The target was the nucleoid-associated protein GX430_02195 from Spirochaetota, with the sequence: MDISDLLKMLGDPRALQERVREAQERVARASATGSAGGGMVRITLNGSFEMTGIEIAPEALDPPDPGLIGDLVRAAHNDASARLRETLQKELAGAAGGLPIPPDLFGGGAPR

Its site combined largely hydrophobic helical surfaces with loops, including a stretch rich in proline and leucine near the C-terminus. The starting design was a three-helix minibinder of 80 residues: SELERAFHRIADEGLREVLRPQGLGDLRLSRATKRKIRRLQRLAYRRAMRAGGTPEHLEELLLVALVVAEVHVHAVLANQ

Computed backbone of the complex, before any changes:
Amino acid sequence: MDISDLLKMLGDPRALQERVREAQERVARASATGSAGGGMVRITLNGSFEMTGIEIAPEALDPPDPGLIGDLVRAAHNDASARLRETLQKELAGAAGGLPIPPDLFGGGAPR
Amino acid sequence: SELERAFHRIADEGLREVLRPQGLGDLRLSRATKRKIRRLQRLAYRRAMRAGGTPEHLEELLLVALVVAEVHVHAVLANQ
Repeated sequence: MDISDLLKMLGDPRALQERVREAQERVARASATGSAGGGMVRITLNGSFEMTGIEIAPEALDPPDPGLIGDLVRAAHNDASARLRETLQKELAGAAGGLPIPPDLFGGGAPR
Repeated sequence: SELERAFHRIADEGLREVLRPQGLGDLRLSRATKRKIRRLQRLAYRRAMRAGGTPEHLEELLLVALVVAEVHVHAVLANQ
């Protein structure tokens, strides 16, 4: 396949925008809840990786330990992020016609 | 390869088109974000080629790359 064929295949920006919009709506409805400390901290993220909820169990505050709470929040957020990536992978596989999505597409995408 | 370079060009233009209706068509992205988006495009291209490299495979994985790139852009904006 040459470049001309690729451009012809992908040359309708409005059709592409509509497909992306539909996929974005599926992603926007996604959410995931992660936890740490046996459930003492639970964090919920939406499909844009924004935190929409945090629950801290009373037992995590008996006694209060700011260092422990910080560690648990960080761990719960990481867990929620991992679960959200799995959910998004499934949603996008449907949008991509059933093609397997690369497992590292969302994960560890930070620059090295 | 020439095909991979074309895929990257189309994906970059596609992202601008996806962001334009949101008022983000001229958004300047950090170097770190650009690197993440480029890596994403490379993974998508390689997956499409492993699947058979047909026009349909490339279109499907371009869609995925654009949606994931947009998610990353919004995550960056949310943290500012």

Binder helix 1 lay against the target's N-terminal region, helix 2 met the target loop around Pro100 to Leu105, and helix 3 ran across the site. All structures and binding outcomes described here were computed, and none was measured. Each step was compared with the working design, the best variant up to that point.

## Step 1: Positions 66 and 67

L66G/V67A was predicted to be harmful and was discarded. Binder Leu66 had contacted target Leu16 and Val20, and binder Val67 had met target Leu92. The variant could not be placed reliably, so its contacts were uncertain. Lost hydrophobic surface and a helix-weakening glycine were plausible causes.

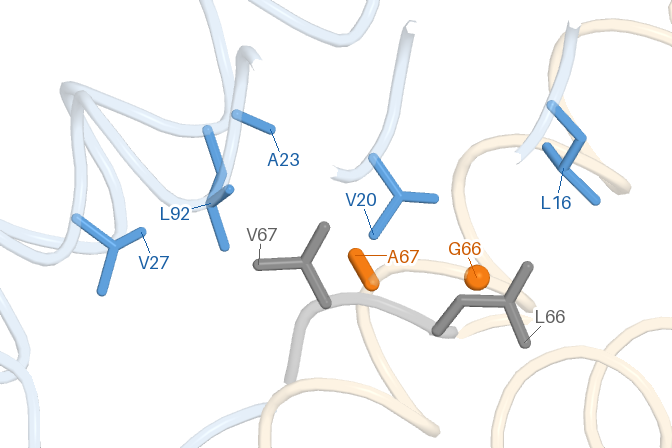
L66G/V67A laid onto the earlier pose near target Leu16, Val20 and Leu92, with old side chains gray, new ones orange and target residues blue. Here and below, any dashes link polar atoms that lie close in one sampled model; the discussion ignores those that don't recur across predictions.

## Step 2: Position 75

A75E came out ahead in the prediction and entered the working design. Alanine, late in helix 3, had only grazed target Ser48. Glutamate reached target Phe49 and formed a salt bridge with target Arg85, which probably outweighed the contacts lost along binder helix 1.

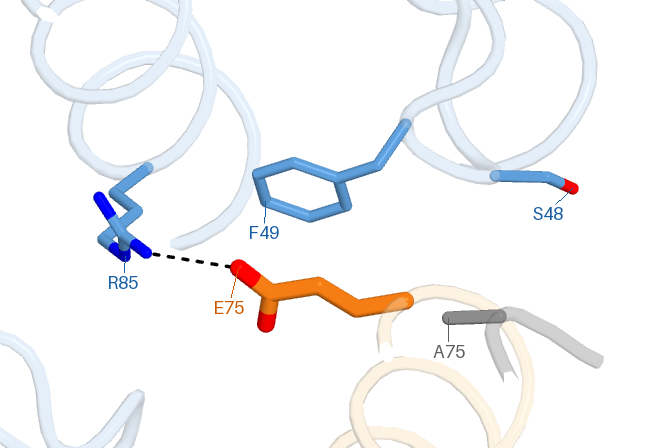
A75E beside target Ser48, Phe49 and Arg85.

## Step 3: Positions 2 and 75

E2G/E75R was predicted to diminish binding and was dropped. Binder position 2 remained peripheral. Arginine kept the contact with target Phe49 but lost the bridge to target Arg85, and the pose shifted. Repulsion between the arginines was a likely cause, though neither edit was isolated.

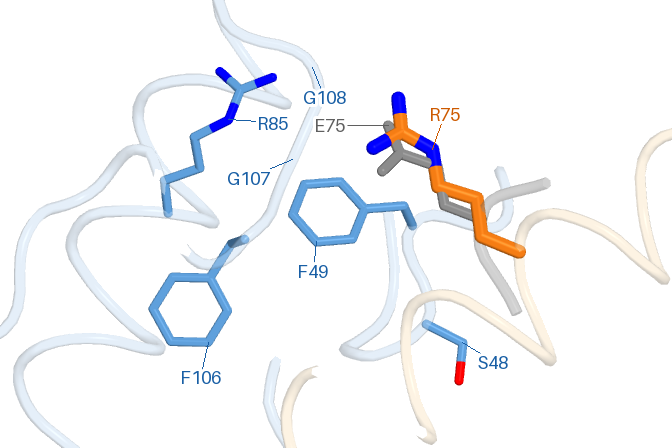
E75R near target Phe49, Arg85 and Phe106.

## Step 4: Positions 60 and 66

E60S/L66I was predicted to boost binding greatly, and both helix 3 edits were kept. Serine replaced a salt bridge to target Arg19 with a hydrogen bond, while isoleucine settled against target Val20, which leucine had by then only brushed. Closer packing or less crowding could have contributed.

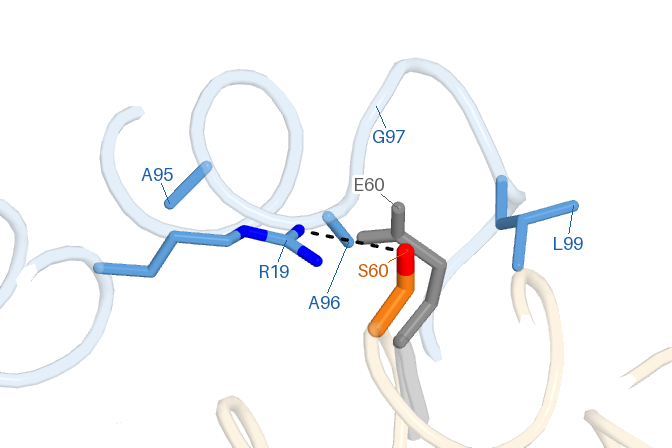
E60S with target Arg19, Ala96 and Leu99.

## Step 5: Positions 22 and 63

Q22M/L63A came out about level in the prediction and was not retained. Binder position 22 lost a marginal contact with target Gln24. Binder Ala63 still met target Arg19 and Val20, suggesting that leucine's bulk was unnecessary there.

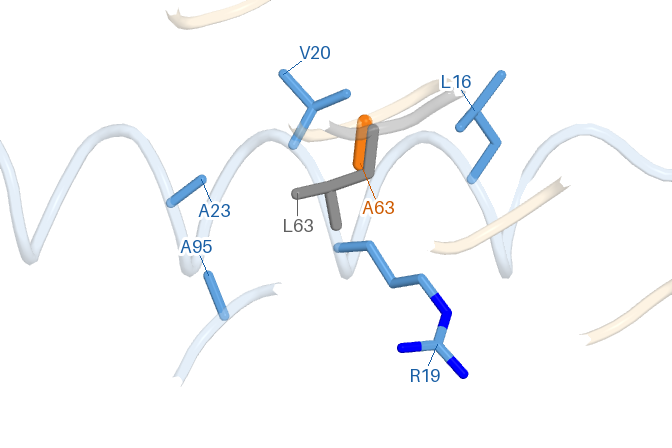
L63A facing target Arg19 and Val20.

## Step 6: Position 75

With E75D, the design fell behind in the prediction, so glutamate stayed. Aspartate preserved both the contact with target Phe49 and the bridge to target Arg85, although binder His74 lost a hydrogen bond to target Ser48. Reach therefore seemed to matter alongside charge.

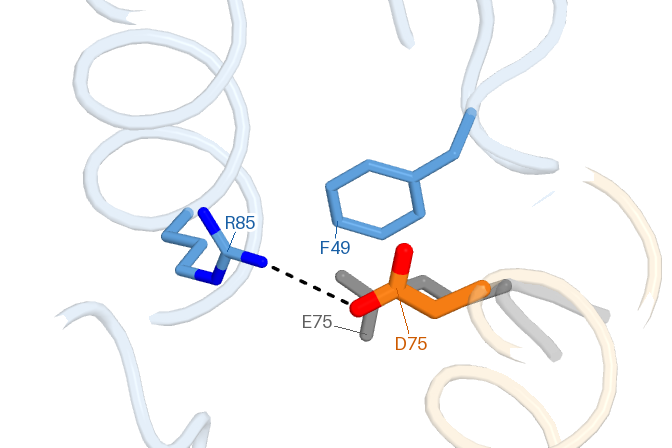
E75D beside target Phe49 and Arg85.

## Step 7: Position 55

P55V was predicted to be harmless but was not adopted. At the start of helix 3, valine stayed against target Met9 and exchanged target Met1 for Leu10, apparently an even hydrophobic trade.

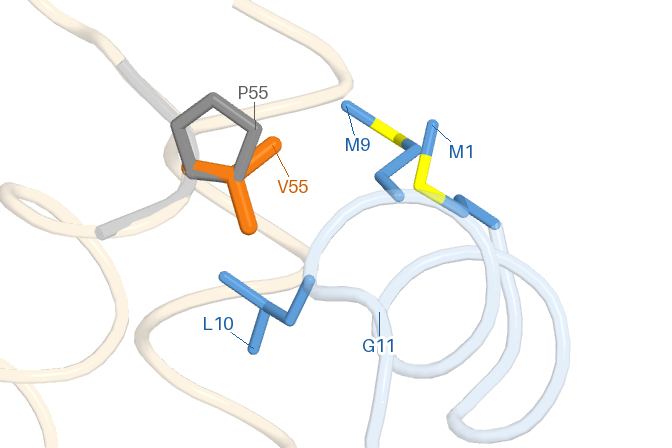
P55V near target Met1, Met9 and Leu10.

## Step 8: Positions 40 and 63

L40I/L63A was predicted to be helpful and was carried forward. Both positions kept their target partners, Leu105 for the first and Arg19 and Val20 for the second. Elsewhere, helix 2 gained contacts with target Pro102 and the Gly107 backbone, while other contacts lapsed. The level result of step 5 pointed toward L40I, but that edit was never tested alone.

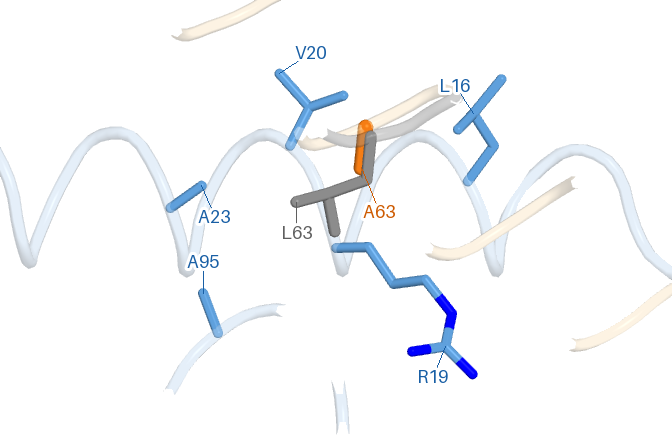
L63A among target Leu16, Arg19, Val20 and Ala23.

## Step 9: Positions 47 and 68

The prediction put R47A/G68 aside from no other change, that is R47A/V68G, ahead, and both edits were kept. Alanine gave up a hydrogen bond to the target Pro100 backbone, and glycine lost most of valine's contact with target Leu105 and Phe106. However, binder Lys36 and Arg39 gained hydrogen bonds to the target backbone at Phe106 and Asp104, respectively. Smaller side chains may have let this loop settle against helix 2.

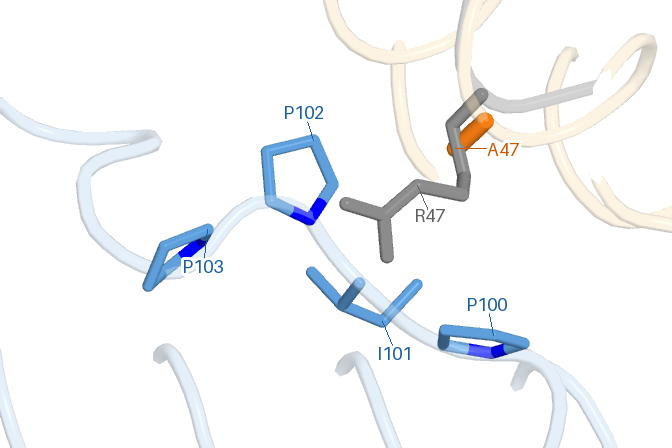
R47A alongside target Pro100 to Pro103.

## Step 10: Position 6

A6M left predicted binding about unchanged and was set aside. Methionine in helix 1 firmed up a faint contact with target Leu6, to no evident advantage.

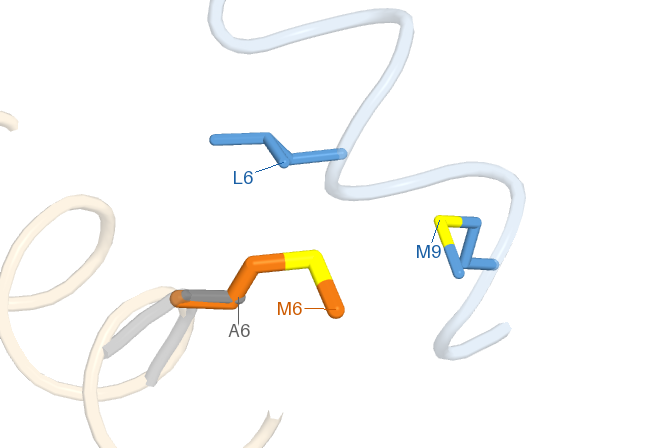
A6M near target Leu6 and Met9.

## Step 11: Positions 9 and 58

R9M/L58F was predicted to be neutral and was not kept. Binder position 9 had no stable target partner before or after. Phenylalanine retained target Met1 but lost Leu6, and contacts gained and lost elsewhere on helix 3 may have balanced.

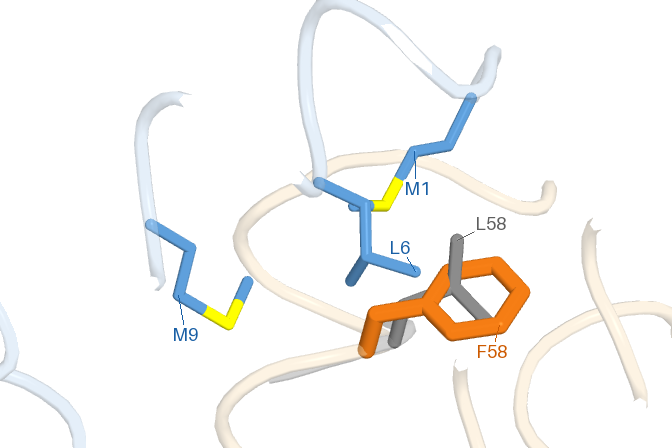
L58F with target Met1, Leu6 and Met9.

## Step 12: Positions 43 and 68

L43M/G68E came out behind in the prediction and was rejected. Methionine preserved the contacts with target Pro102 and Leu105, while glutamate pressed against target Leu105 and Phe106. An unpaired charge among hydrophobic residues seemed the likelier liability, and binder Val71 also lost target Leu88.

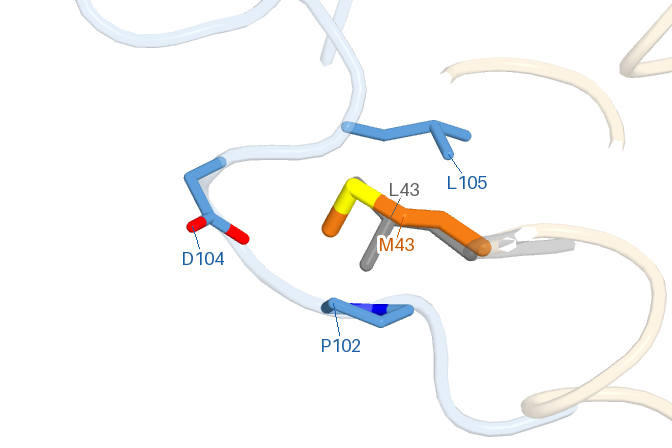
L43M beside target Pro102 and Leu105.

## Step 13: Positions 3 and 10

L3A/I10M was predicted to be harmless, and the working design stood. Alanine largely withdrew from target Met1 and Leu6, whereas methionine extended from target Leu6 to Met9 and Leu10. These helix 1 changes may have offset each other.

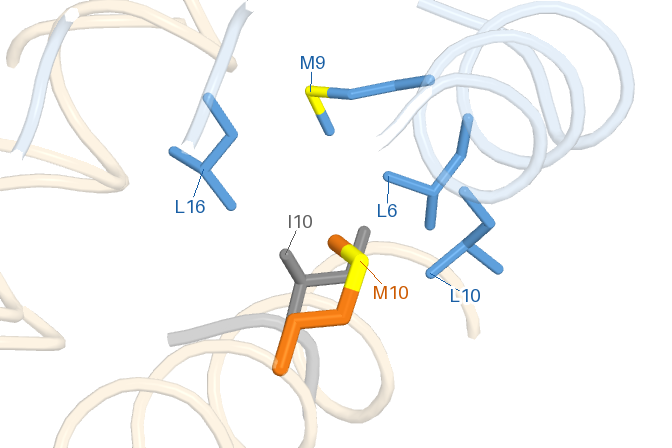
I10M among target Leu6, Met9 and Leu10.

## Step 14: Position 62

L62F made little predicted difference and was left out. The ring kept target Leu16 and added target Leu6 and Met9, so the broader contact did not explain the level result.

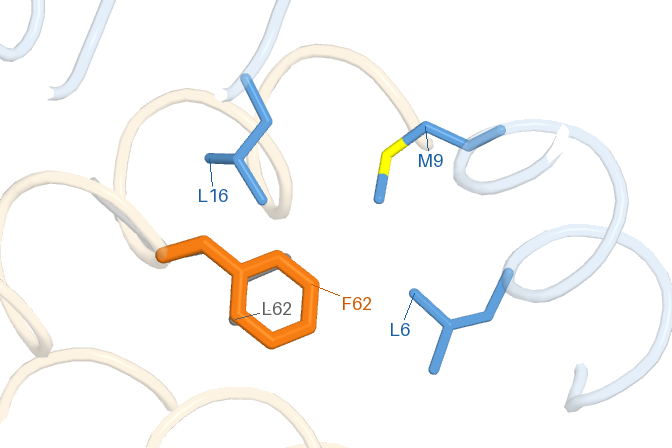
L62F with target Leu6, Met9 and Leu16.

## Step 15: Positions 36 and 68

K36E/G68A tied approximately with the working design in the prediction and was not adopted. Glutamate lost lysine's packing and backbone hydrogen bond with target Phe106. Alanine restored nonpolar contact with target Leu105 and Phe106, perhaps compensating.

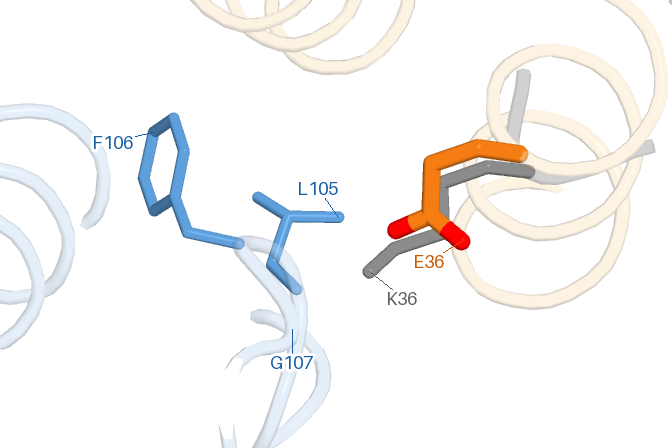
K36E near target Leu105, Phe106 and Gly107.

## Step 16: Positions 59 and 75

E59Q/E75P was predicted to diminish binding sharply and was discarded. The salt bridges to target Arg19 and Arg85 disappeared, as did helix 2 hydrogen bonds to target Asp104 and Phe106. Glutamine still touched the target, but proline made no lasting contact and may have distorted helix 3.

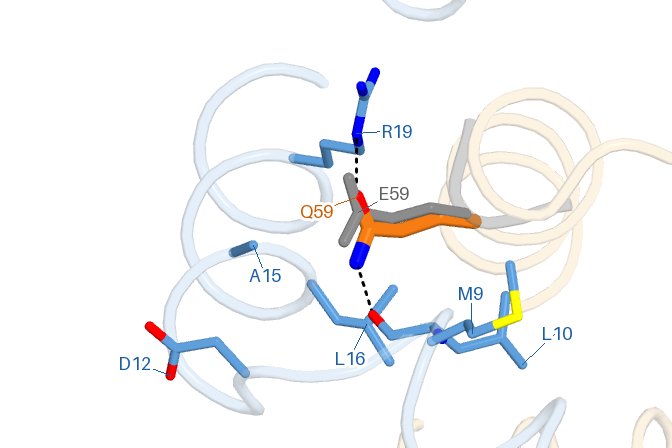
E59Q beside target Leu10 and Arg19.

## Step 17: Position 59

E59I was predicted to be harmless, though glutamate was retained. Isoleucine gave up the bridge to target Arg19 and rested against target Leu10, Ala15 and Leu16. That bridge thus seemed replaceable, casting more suspicion on proline in step 16.

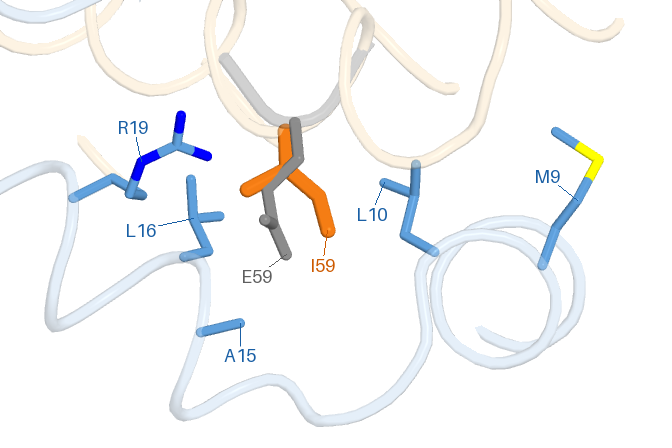
E59I among target Leu10, Ala15, Leu16 and Arg19.

## Step 18: Position 3

For L3D, predicted binding stayed about the same, and leucine remained. Aspartate lost target Leu6 but hydrogen-bonded to the backbone of target Met1, suggesting that this edge tolerated polarity.

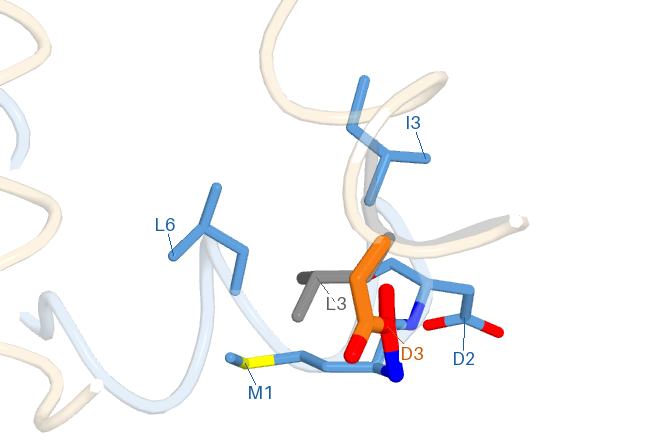
L3D near target Met1 and Leu6.

## Step 19: Position 61

L61A was predicted to boost binding and was kept. Alanine nearly lost contact with target Leu99, but binder Ile40 gained target Phe106, and binder Ala47 gained target Pro100 and Ile101. Removing bulk from helix 3 probably let the loop approach helix 2.

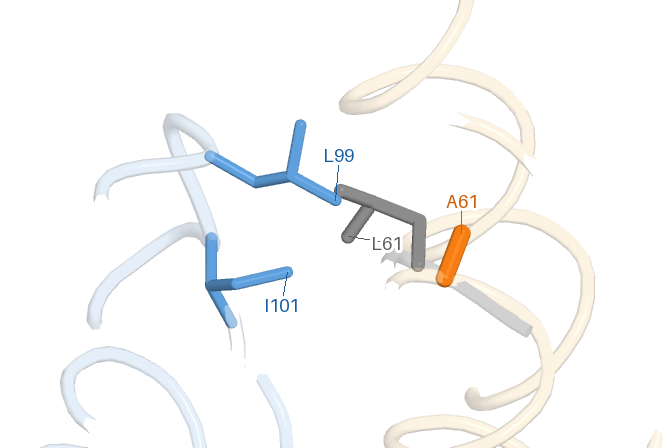
L61A beside target Leu99 and Ile101.

## What the predictions favored

The best design, predicted to be far ahead of the start, carried L40I/R47A/E60S/L61A/L63A/L66I/V68G/A75E: SELERAFHRIADEGLREVLRPQGLGDLRLSRATKRKIRRIQRLAYRAAMRAGGTPEHLESALAVAIVGAEVHVHEVLANQ

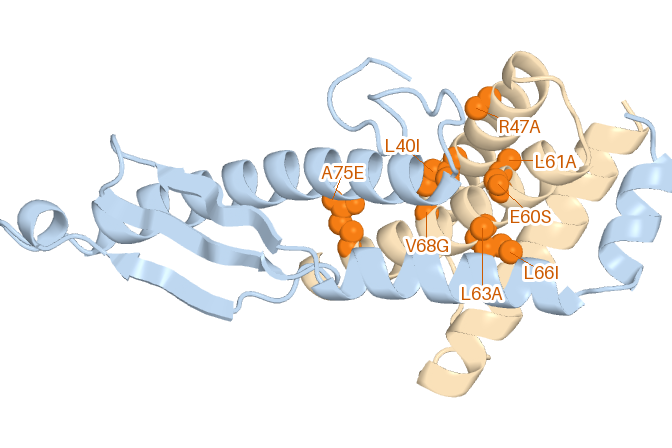
The final complex, with the target pale blue, the binder pale orange and side chains differing from the start as orange spheres.

The predictions favored a hydrophobic face on binder helix 3, with Val64, Ile66, Val67 and Val71 covering the target surface around Val20, Leu88 and Leu92. Polar contacts flanked it: binder Ser60 with target Arg19, binder Glu70 with target Gln24, and binder Glu75 with target Arg85. At position 75, glutamate outranked both alanine and aspartate.

The target loop from Leu99 to Phe106 appeared to need room. Alanine was favored at binder position 61, as were small residues at 47 and 68 when introduced together. Binder Ile40 and Leu43 gave the loop a nonpolar surface, while Lys36 and Arg39 held its backbone. Extra bulk facing the target's N-terminus brought no predicted gain. The changes to avoid, each seen only in a paired edit, were arginine or proline at binder position 75, glutamate at 68, and trimming 66 and 67 together.